# Nanobody mutations against 2-keto-4-pentenoate hydratase

The target was 2-keto-4-pentenoate hydratase from Actinophytocola.

Target sequence: MTAARFSPGALVEGPAAASIAFVLGSDVDGGTVWDVLAATRALCPVIVTGDRHVLGSPVPVPPVDLRLLGVVLERGGEVVATAAGAAQGHPAAAVAALGPLRAGEIVVTGPLASVGEVRSGDVLVASVGRLGSVEAAVV

Starting nanobody, numbered sequentially: QVQLVESGGGLVQAGDSLRLSCAASGRTDLLTHMGWFRQAPGKERERVASIKVADGSTDYADSVKGRFTISRDNAKRTLYLQMNTLKPEDTAVYYCAALNEYGILYWGQGTQVTVSS

Folding the sequences together gives this model.
């Protein structure tokens, strides 16, 4: 799964995931981790269902290896999936692969910690080490 | 871990020169890239200049090309930015940044450069 531009929306039934969003503070023309990280204003934890994203609060990029961040998806207070930030390679490399990006754009990594089905009324929490968590209910 | 500390900023007149320094300490042996960035009030942070550690190749923003020079000392623990022919548009907080082999990006706390007309 590749990174995608942010597409806000209510969480829906079906597969769900926890991911990371990159909030860009400047343009990205190059295709390297250096280019993306230097341009990133903040990171967010993300809940993904379908093509819809719910973002947590933005956090400045921490000086850590993003591949090693713990990623946890909870449903109804129970852990249903875990992963590391490296589940699909370096997260910033995935962002760089989208090509040119502009200041103000938000890019979400491919799913990191996934579960096959959530249902209306489920409360999901995506947590990412150093970035905090985001909670939302499935409609 | 890498710590970066900028110095050399100040208030100068248009046309003046300044030299910024960035002292790097800690695990600096694994760095792959270093660079200078700047942010003016109300504007996005922009790249000023960068250098690749492996081959010393440099890259500059168009707005500073020919006026600014990035360099490292032979001990490879201090990064410099020589800024010549300064303009009021160069007024900003200047930040040192470094990336290591693990993709960890470190930033300094910044040094203010103010260029009056």
């Amino acid at each position: 799964m590749t990174a995608a531009r942010f597409s806000p929306g209510a969480l829906v039934e079906g597969p769900a995931a926890a991911s990371i969003a990159f909030v860009l503070g400047s343009d990205v023309d190059g295709g390297t981790v250096w280019d993306v990280l230097a341009a990133t204003r903040a990171l967010c934890p993300v809940i993904v269902t379908g093509d819809r994203h719910v973002l947590g609060s933005p956090v400045p990029v921490p000086p850590v290896d993003l591949r090693l961040l713990g990623v946890v998806l909870e449903r109804g207070g129970e852990v249903v999936a875990t992963a590391a930030g490296a589940a699909q390679g370096h997260p910033a490399a995935a962002v760089a692969a989208l090509g040119p990006l502009r200041a103000g754009e938000i890019v979400v990594t491919g799913p990191l910690a996934s579960v096959g089905e959530v249902r209306s009324g489920d409360v999901l929490v995506a947590s990412v080490g150093r970035l905090g968590s985001v909670e939302a209910a499935v409609v | 871990q890498v710590q970066l500390v900028e110095s050399g900023g100040g208030l100068v007149q248009a046309g003046d020169s300044l030299r910024l320094s960035c002292a790097a300490s800690g695990r600096t042996d694994l760095l792959t890239h270093m660079g200078w960035f700047r942010q003016a009030p109300g504007k996005e942070r922009e790249r000023v200049a960068s250098i690749k550690v492996a081959d010393g190749s440099t890259d500059y923003a168009d707005s500073v090309k020919g006026r600014f020079t990035i360099s490292r000392d032979n001990a490879k623990r201090t990064l410099y930015l020589q800024m010549n022919t300064l303009k009021p548009e160069d007024t900003a907080v200047y930040y040192c940044a470094a990336l290591n082999e693990y993709g960890i990006l470190y930033w300094g706390q910044g040094t203010q450069v103010t260029v009056s007309s």

All structures and binding outcomes here were computed, not measured.

## Step 1: H33->Q

The binder's H33, in CDR1, packed against the target's helical residue W34. The H33->Q variant was predicted to gain affinity, and it became the reference, the best design so far. Q33 kept the same contact, so the reason was unclear, though a flexible amide may have fitted the indole better than a rigid ring.

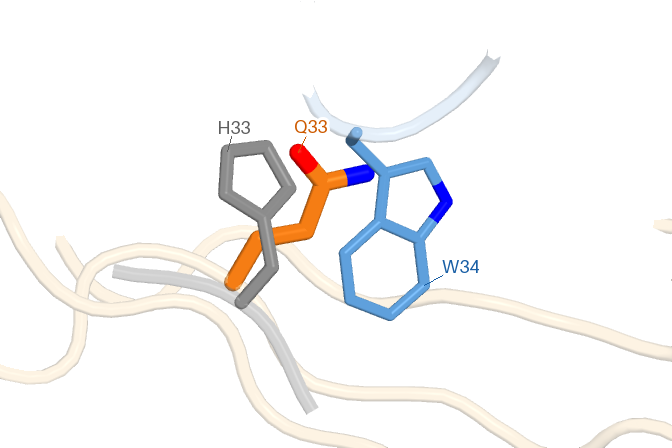
H33->Q beside target W34, with the old side chain gray, the new one orange and target residues blue. In every panel, a dashed line is a polar contact in that particular model; a bond that most other predictions lack is treated as absent in the text.

## Step 2: L99->Q

In the binder's CDR3, L99 also rested on target W34. The short version for L99->Q: likely much worse binding. No reliable complex emerged, perhaps because a polar amide could not replace leucine's hydrophobic packing on the ring.

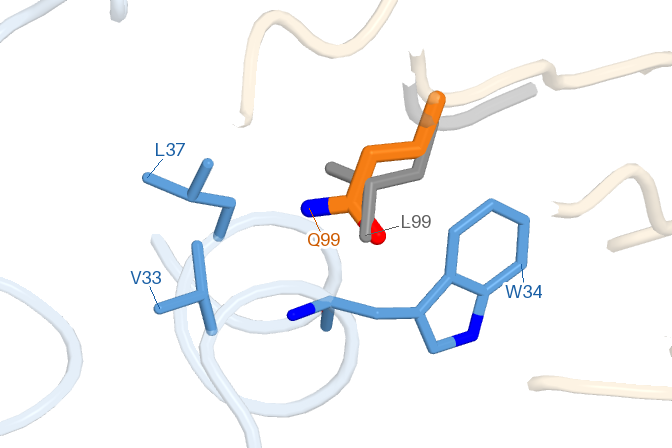
L99->Q with target V33, W34 and L37.

## Step 3: I104->F

The binder's I104, in CDR3, lay against the target loop at P63, V64 and D65. If tested, I104->F would be expected to come out far behind the reference. The variant could not be placed with confidence, suggesting that this loop suited isoleucine's compact, branched shape better than a large ring.

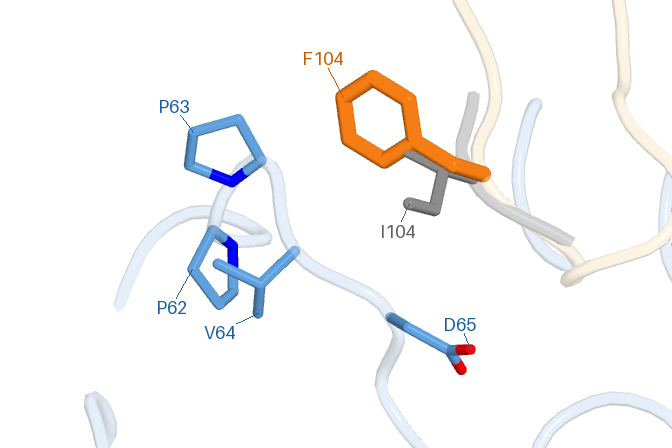
I104->F with target P62, P63, V64 and D65.

## Step 4: S50->T

S50, in the binder's CDR2, packed against target W34. With S50->T, predicted binding went down sharply. T50 still met W34, but binder A97 lost its contact with that residue. The added methyl group may have crowded the tryptophan.

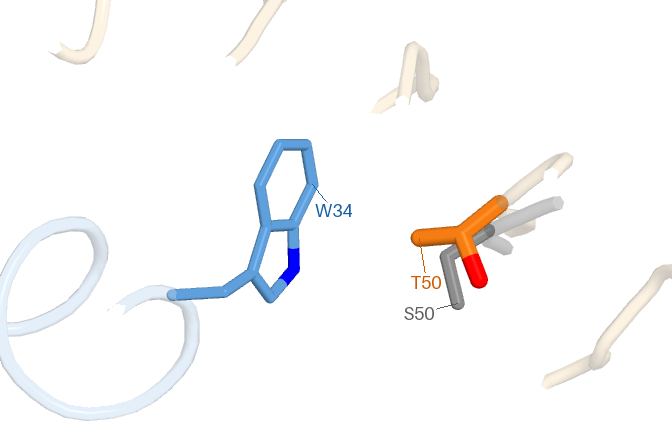
S50->T beside target W34.

## Step 5: L105->I

The binder's L105, in CDR3, covered the helical target residues W34, L37 and A38. The L105->I variant lost affinity in the prediction. Isoleucine reached the same residues, so the contacts did not explain the loss, but branching nearer the backbone may have fitted the helix less well.

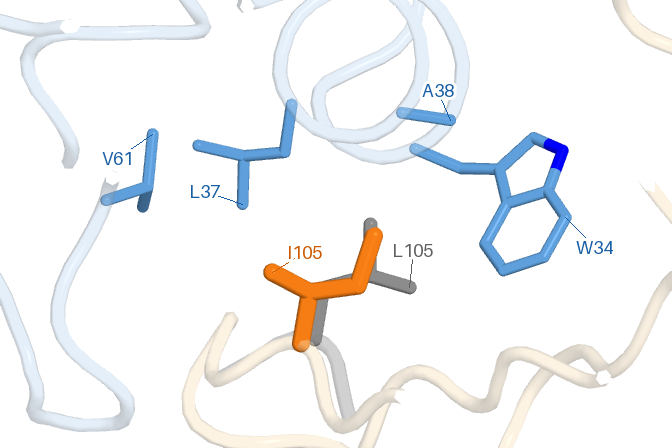
L105->I with target W34, L37, A38 and V61.

## Step 6: L99->N

This mutation replaced binder L99, on target W34, with an amide of similar size. In short, L99->N likely meant much worse binding. As with glutamine, there was no dependable pose, which pointed to a need for nonpolar surface here.

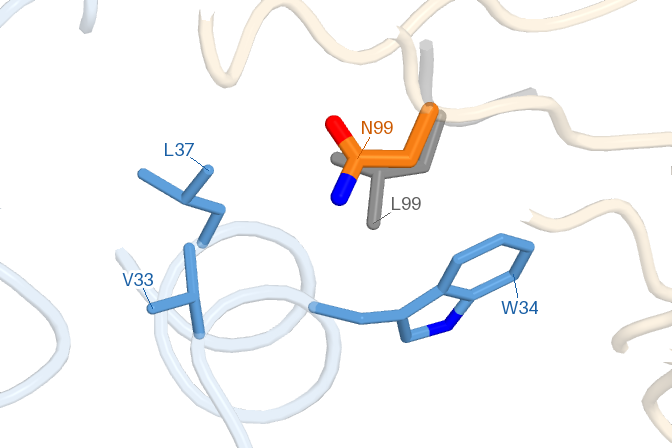
L99->N with target V33, W34 and L37.

## Step 7: Y102->I and I104->G

In the binder's CDR3, Y102 grazed target D65, R67 and H90, while I104 packed on P63, V64 and D65. In a test, Y102->I with I104->G would be expected to trail the reference by a wide margin. The binder's position became uncertain. Removing the side chain at 104 plausibly cost packing and loosened the loop, but the two mutations were not separated.

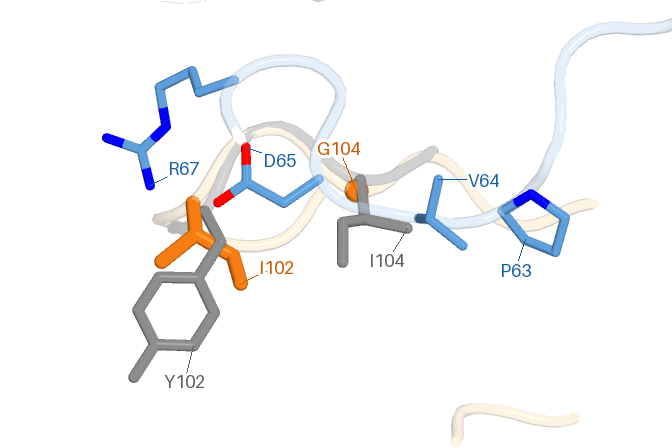
Y102->I and I104->G laid onto the reference pose, with target P63, V64, D65 and R67.

## Step 8: Y106->V

The binder's Y106, in CDR3, made only light contact with target P63. With Y106->V, computed binding stayed about where it was, and the reference kept its tyrosine. Valine brushed P63 too, so the ring probably contributed little. Binder A97 lost contact with target W34 at no evident cost, which suggested that the same loss did not account for step 4.

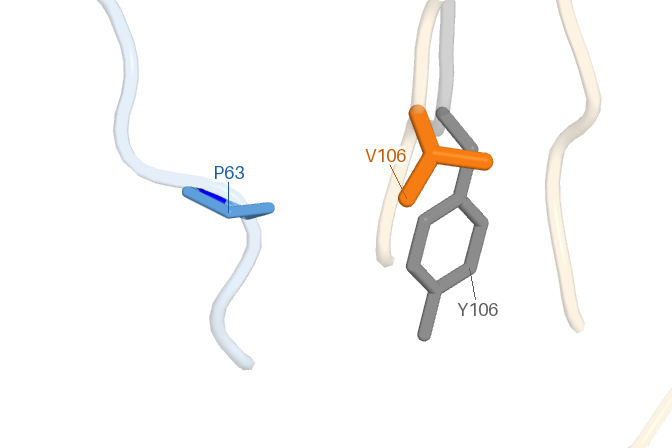
Y106->V beside target P63.

## Step 9: L99->W

Here binder L99, packed on target W34, gave way to a large aromatic residue. The L99->W variant was predicted to lose a great deal of affinity. It yielded no trustworthy complex. Taken with the two amides, this suggested that the site needed both leucine's hydrophobicity and its moderate size.

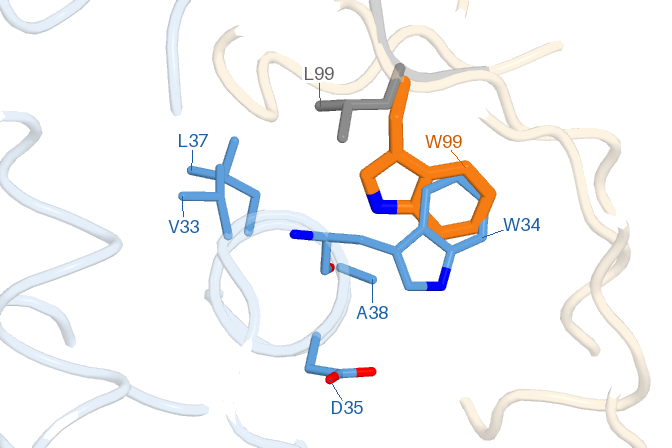
L99->W laid onto the reference pose, with target V33, W34, D35, L37 and A38.

## Step 10: Y102->L

Binder Y102 lightly touched target D65, R67 and H90. The prediction for Y102->L, in brief: likely worse binding. Leucine made the same glancing contacts, leaving the cause open. Tyrosine's ring and hydroxyl may have suited these charged and polar neighbors better than an aliphatic group did.

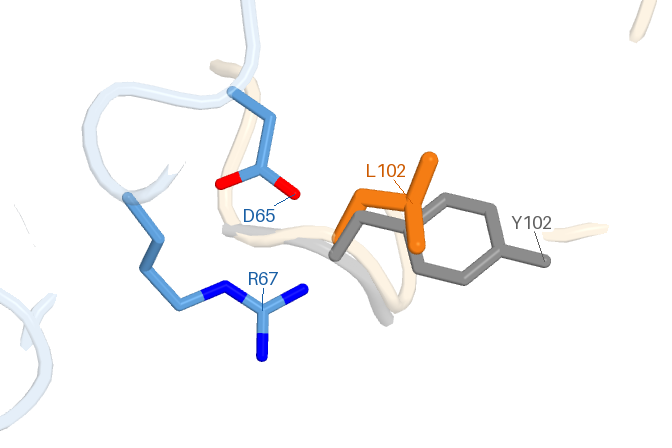
Y102->L with target D65 and R67.

## Step 11: A54->S and L105->F

The binder's A54, in CDR2, had no consistent contact with the target, while L105 packed against target W34, L37 and A38. If tested, A54->S with L105->F would be expected to come out ahead, and the pair was carried into the new reference.

S54 still made no lasting contact, F105 met the same residues as leucine, and binder A97 lost its contact with target W34. A broad ring could have covered this hydrophobic helix face more fully, but neither mutation was tried alone, so the gain belonged to the pair.

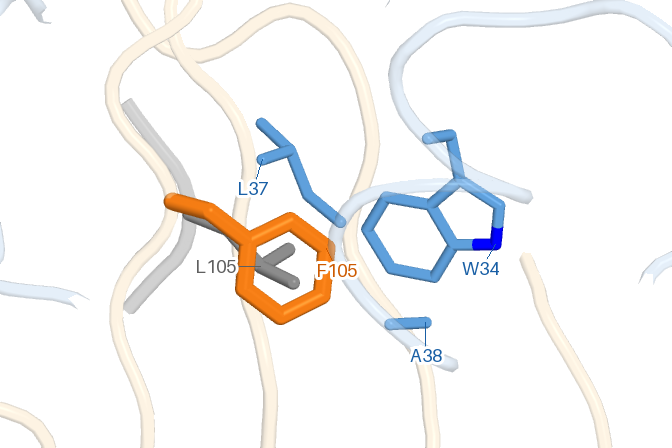
L105->F with target W34, L37 and A38.

## Step 12: S50->T

In the updated reference, binder S50 still sat against target W34. With S50->T, modelled binding went down, though less steeply than in step 4. Threonine again kept the contact. A loss in both backgrounds supported the idea that there was little room for a branched side chain.

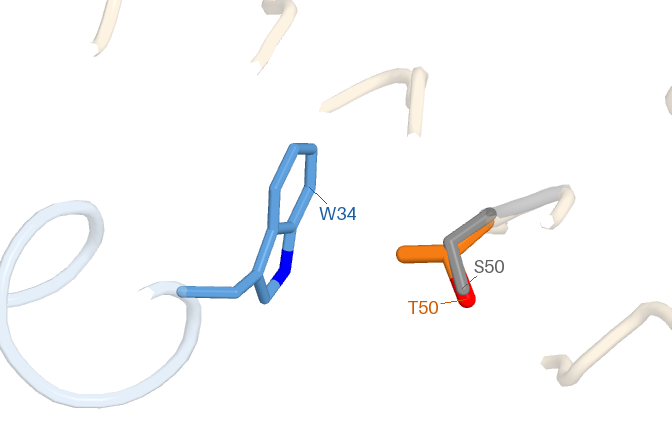
S50->T in the updated reference, beside target W34.

## Step 13: G103->N

The binder's G103, in CDR3, formed a backbone hydrogen bond with H90, in a target loop. The G103->N variant gained predicted affinity and became the reference. The hydrogen bond was no longer seen, but N103 packed against both H90 and the target's helical V33. The added side-chain surface probably outweighed the lost bond.

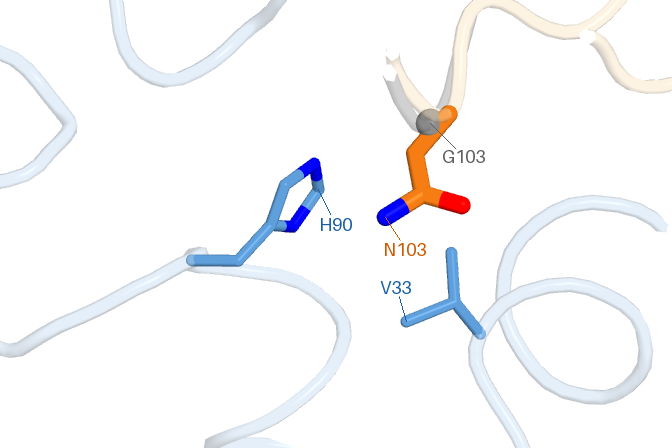
G103->N with target V33 and H90.

## Step 14: Q33->F and N103->S

Binder Q33 rested on target W34, and binder N103 on target V33 and H90. The short version for Q33->F with N103->S: likely far worse binding. F33 still met W34, while S103 kept H90 but no longer reached V33. New contacts, from binder E44 to target G25 and binder A97 to target W34, did not compensate. The shorter side chain at 103, the rigid ring at 33, or both could have been responsible.

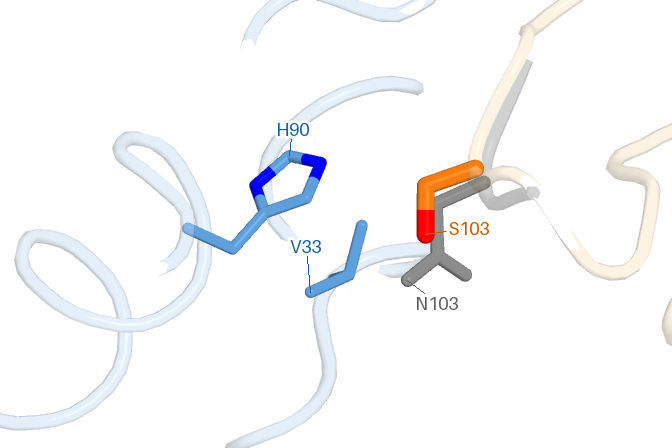
N103->S with target V33 and H90.

## Step 15: G35->E and F105->N

G35, in the binder's CDR1, just brushed target W34, while binder F105 covered W34, L37 and A38. If tested, G35->E with F105->N would be expected to finish well behind the reference. No convincing pose was found. The pair put a charge beside the tryptophan and a polar amide on the hydrophobic helix face, and either might have disrupted the interface.

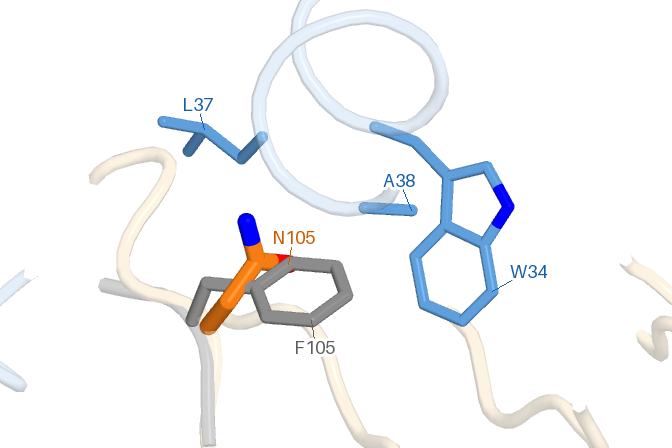
F105->N laid onto the reference pose, with target W34, L37 and A38.

## Step 16: G35->A

This mutation added a methyl group at binder G35, which only grazed target W34. With G35->A, predicted binding fell steeply. Alanine packed against W34, yet the fuller contact did not help. Glycine probably left space that the indole needed, which would also fit the glutamate result.

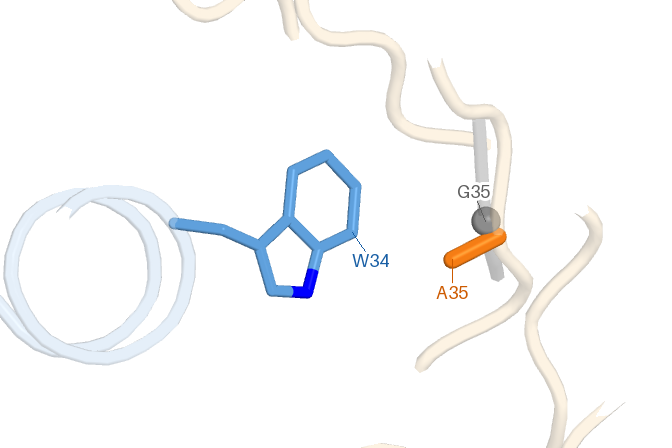
G35->A beside target W34.

## The final design

The best design was the reference from step 13, carrying H33->Q, A54->S, G103->N and L105->F. It was predicted to bind far better than the starting nanobody, with a confidently modelled interface.

Final sequence: QVQLVESGGGLVQAGDSLRLSCAASGRTDLLTQMGWFRQAPGKERERVASIKVSDGSTDYADSVKGRFTISRDNAKRTLYLQMNTLKPEDTAVYYCAALNEYNIFYWGQGTQVTVSS

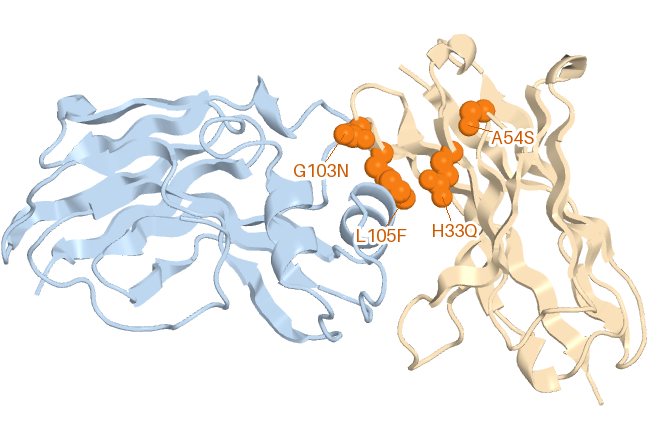
The final complex, with the target pale blue, the binder pale orange and side chains that differ from the start as orange spheres.

## What the predictions favored

The interface centered on target W34, surrounded by binder Q33, F37, S50, L99 and F105. The predictions favored a close fit around that ring: glutamine over histidine at 33, glycine at 35, serine at 50 and a medium-sized hydrophobic leucine at 99. Phenylalanine at 105, covering target W34, L37 and A38, was favored in combination with S54. The binder's framework residues F37 and W107 packed on target A38 and were never varied.

Beyond W34, the predictions favored a branched hydrophobic I104 against the target's P63 to D65 loop, an asparagine at 103 reaching target V33 and H90, and tyrosine over leucine at 102. Position 106 tolerated valine. Binder E44 packed on target S26 but sat near the like-charged D27, a possible repulsion that went untested.

The predictions argued against added bulk at binder positions 35, 50, 99 and 104, polar amides at 99, and isoleucine at 105. Keeping or adding a contact with W34 was not enough, and the shape of the side chain making it appeared to matter more.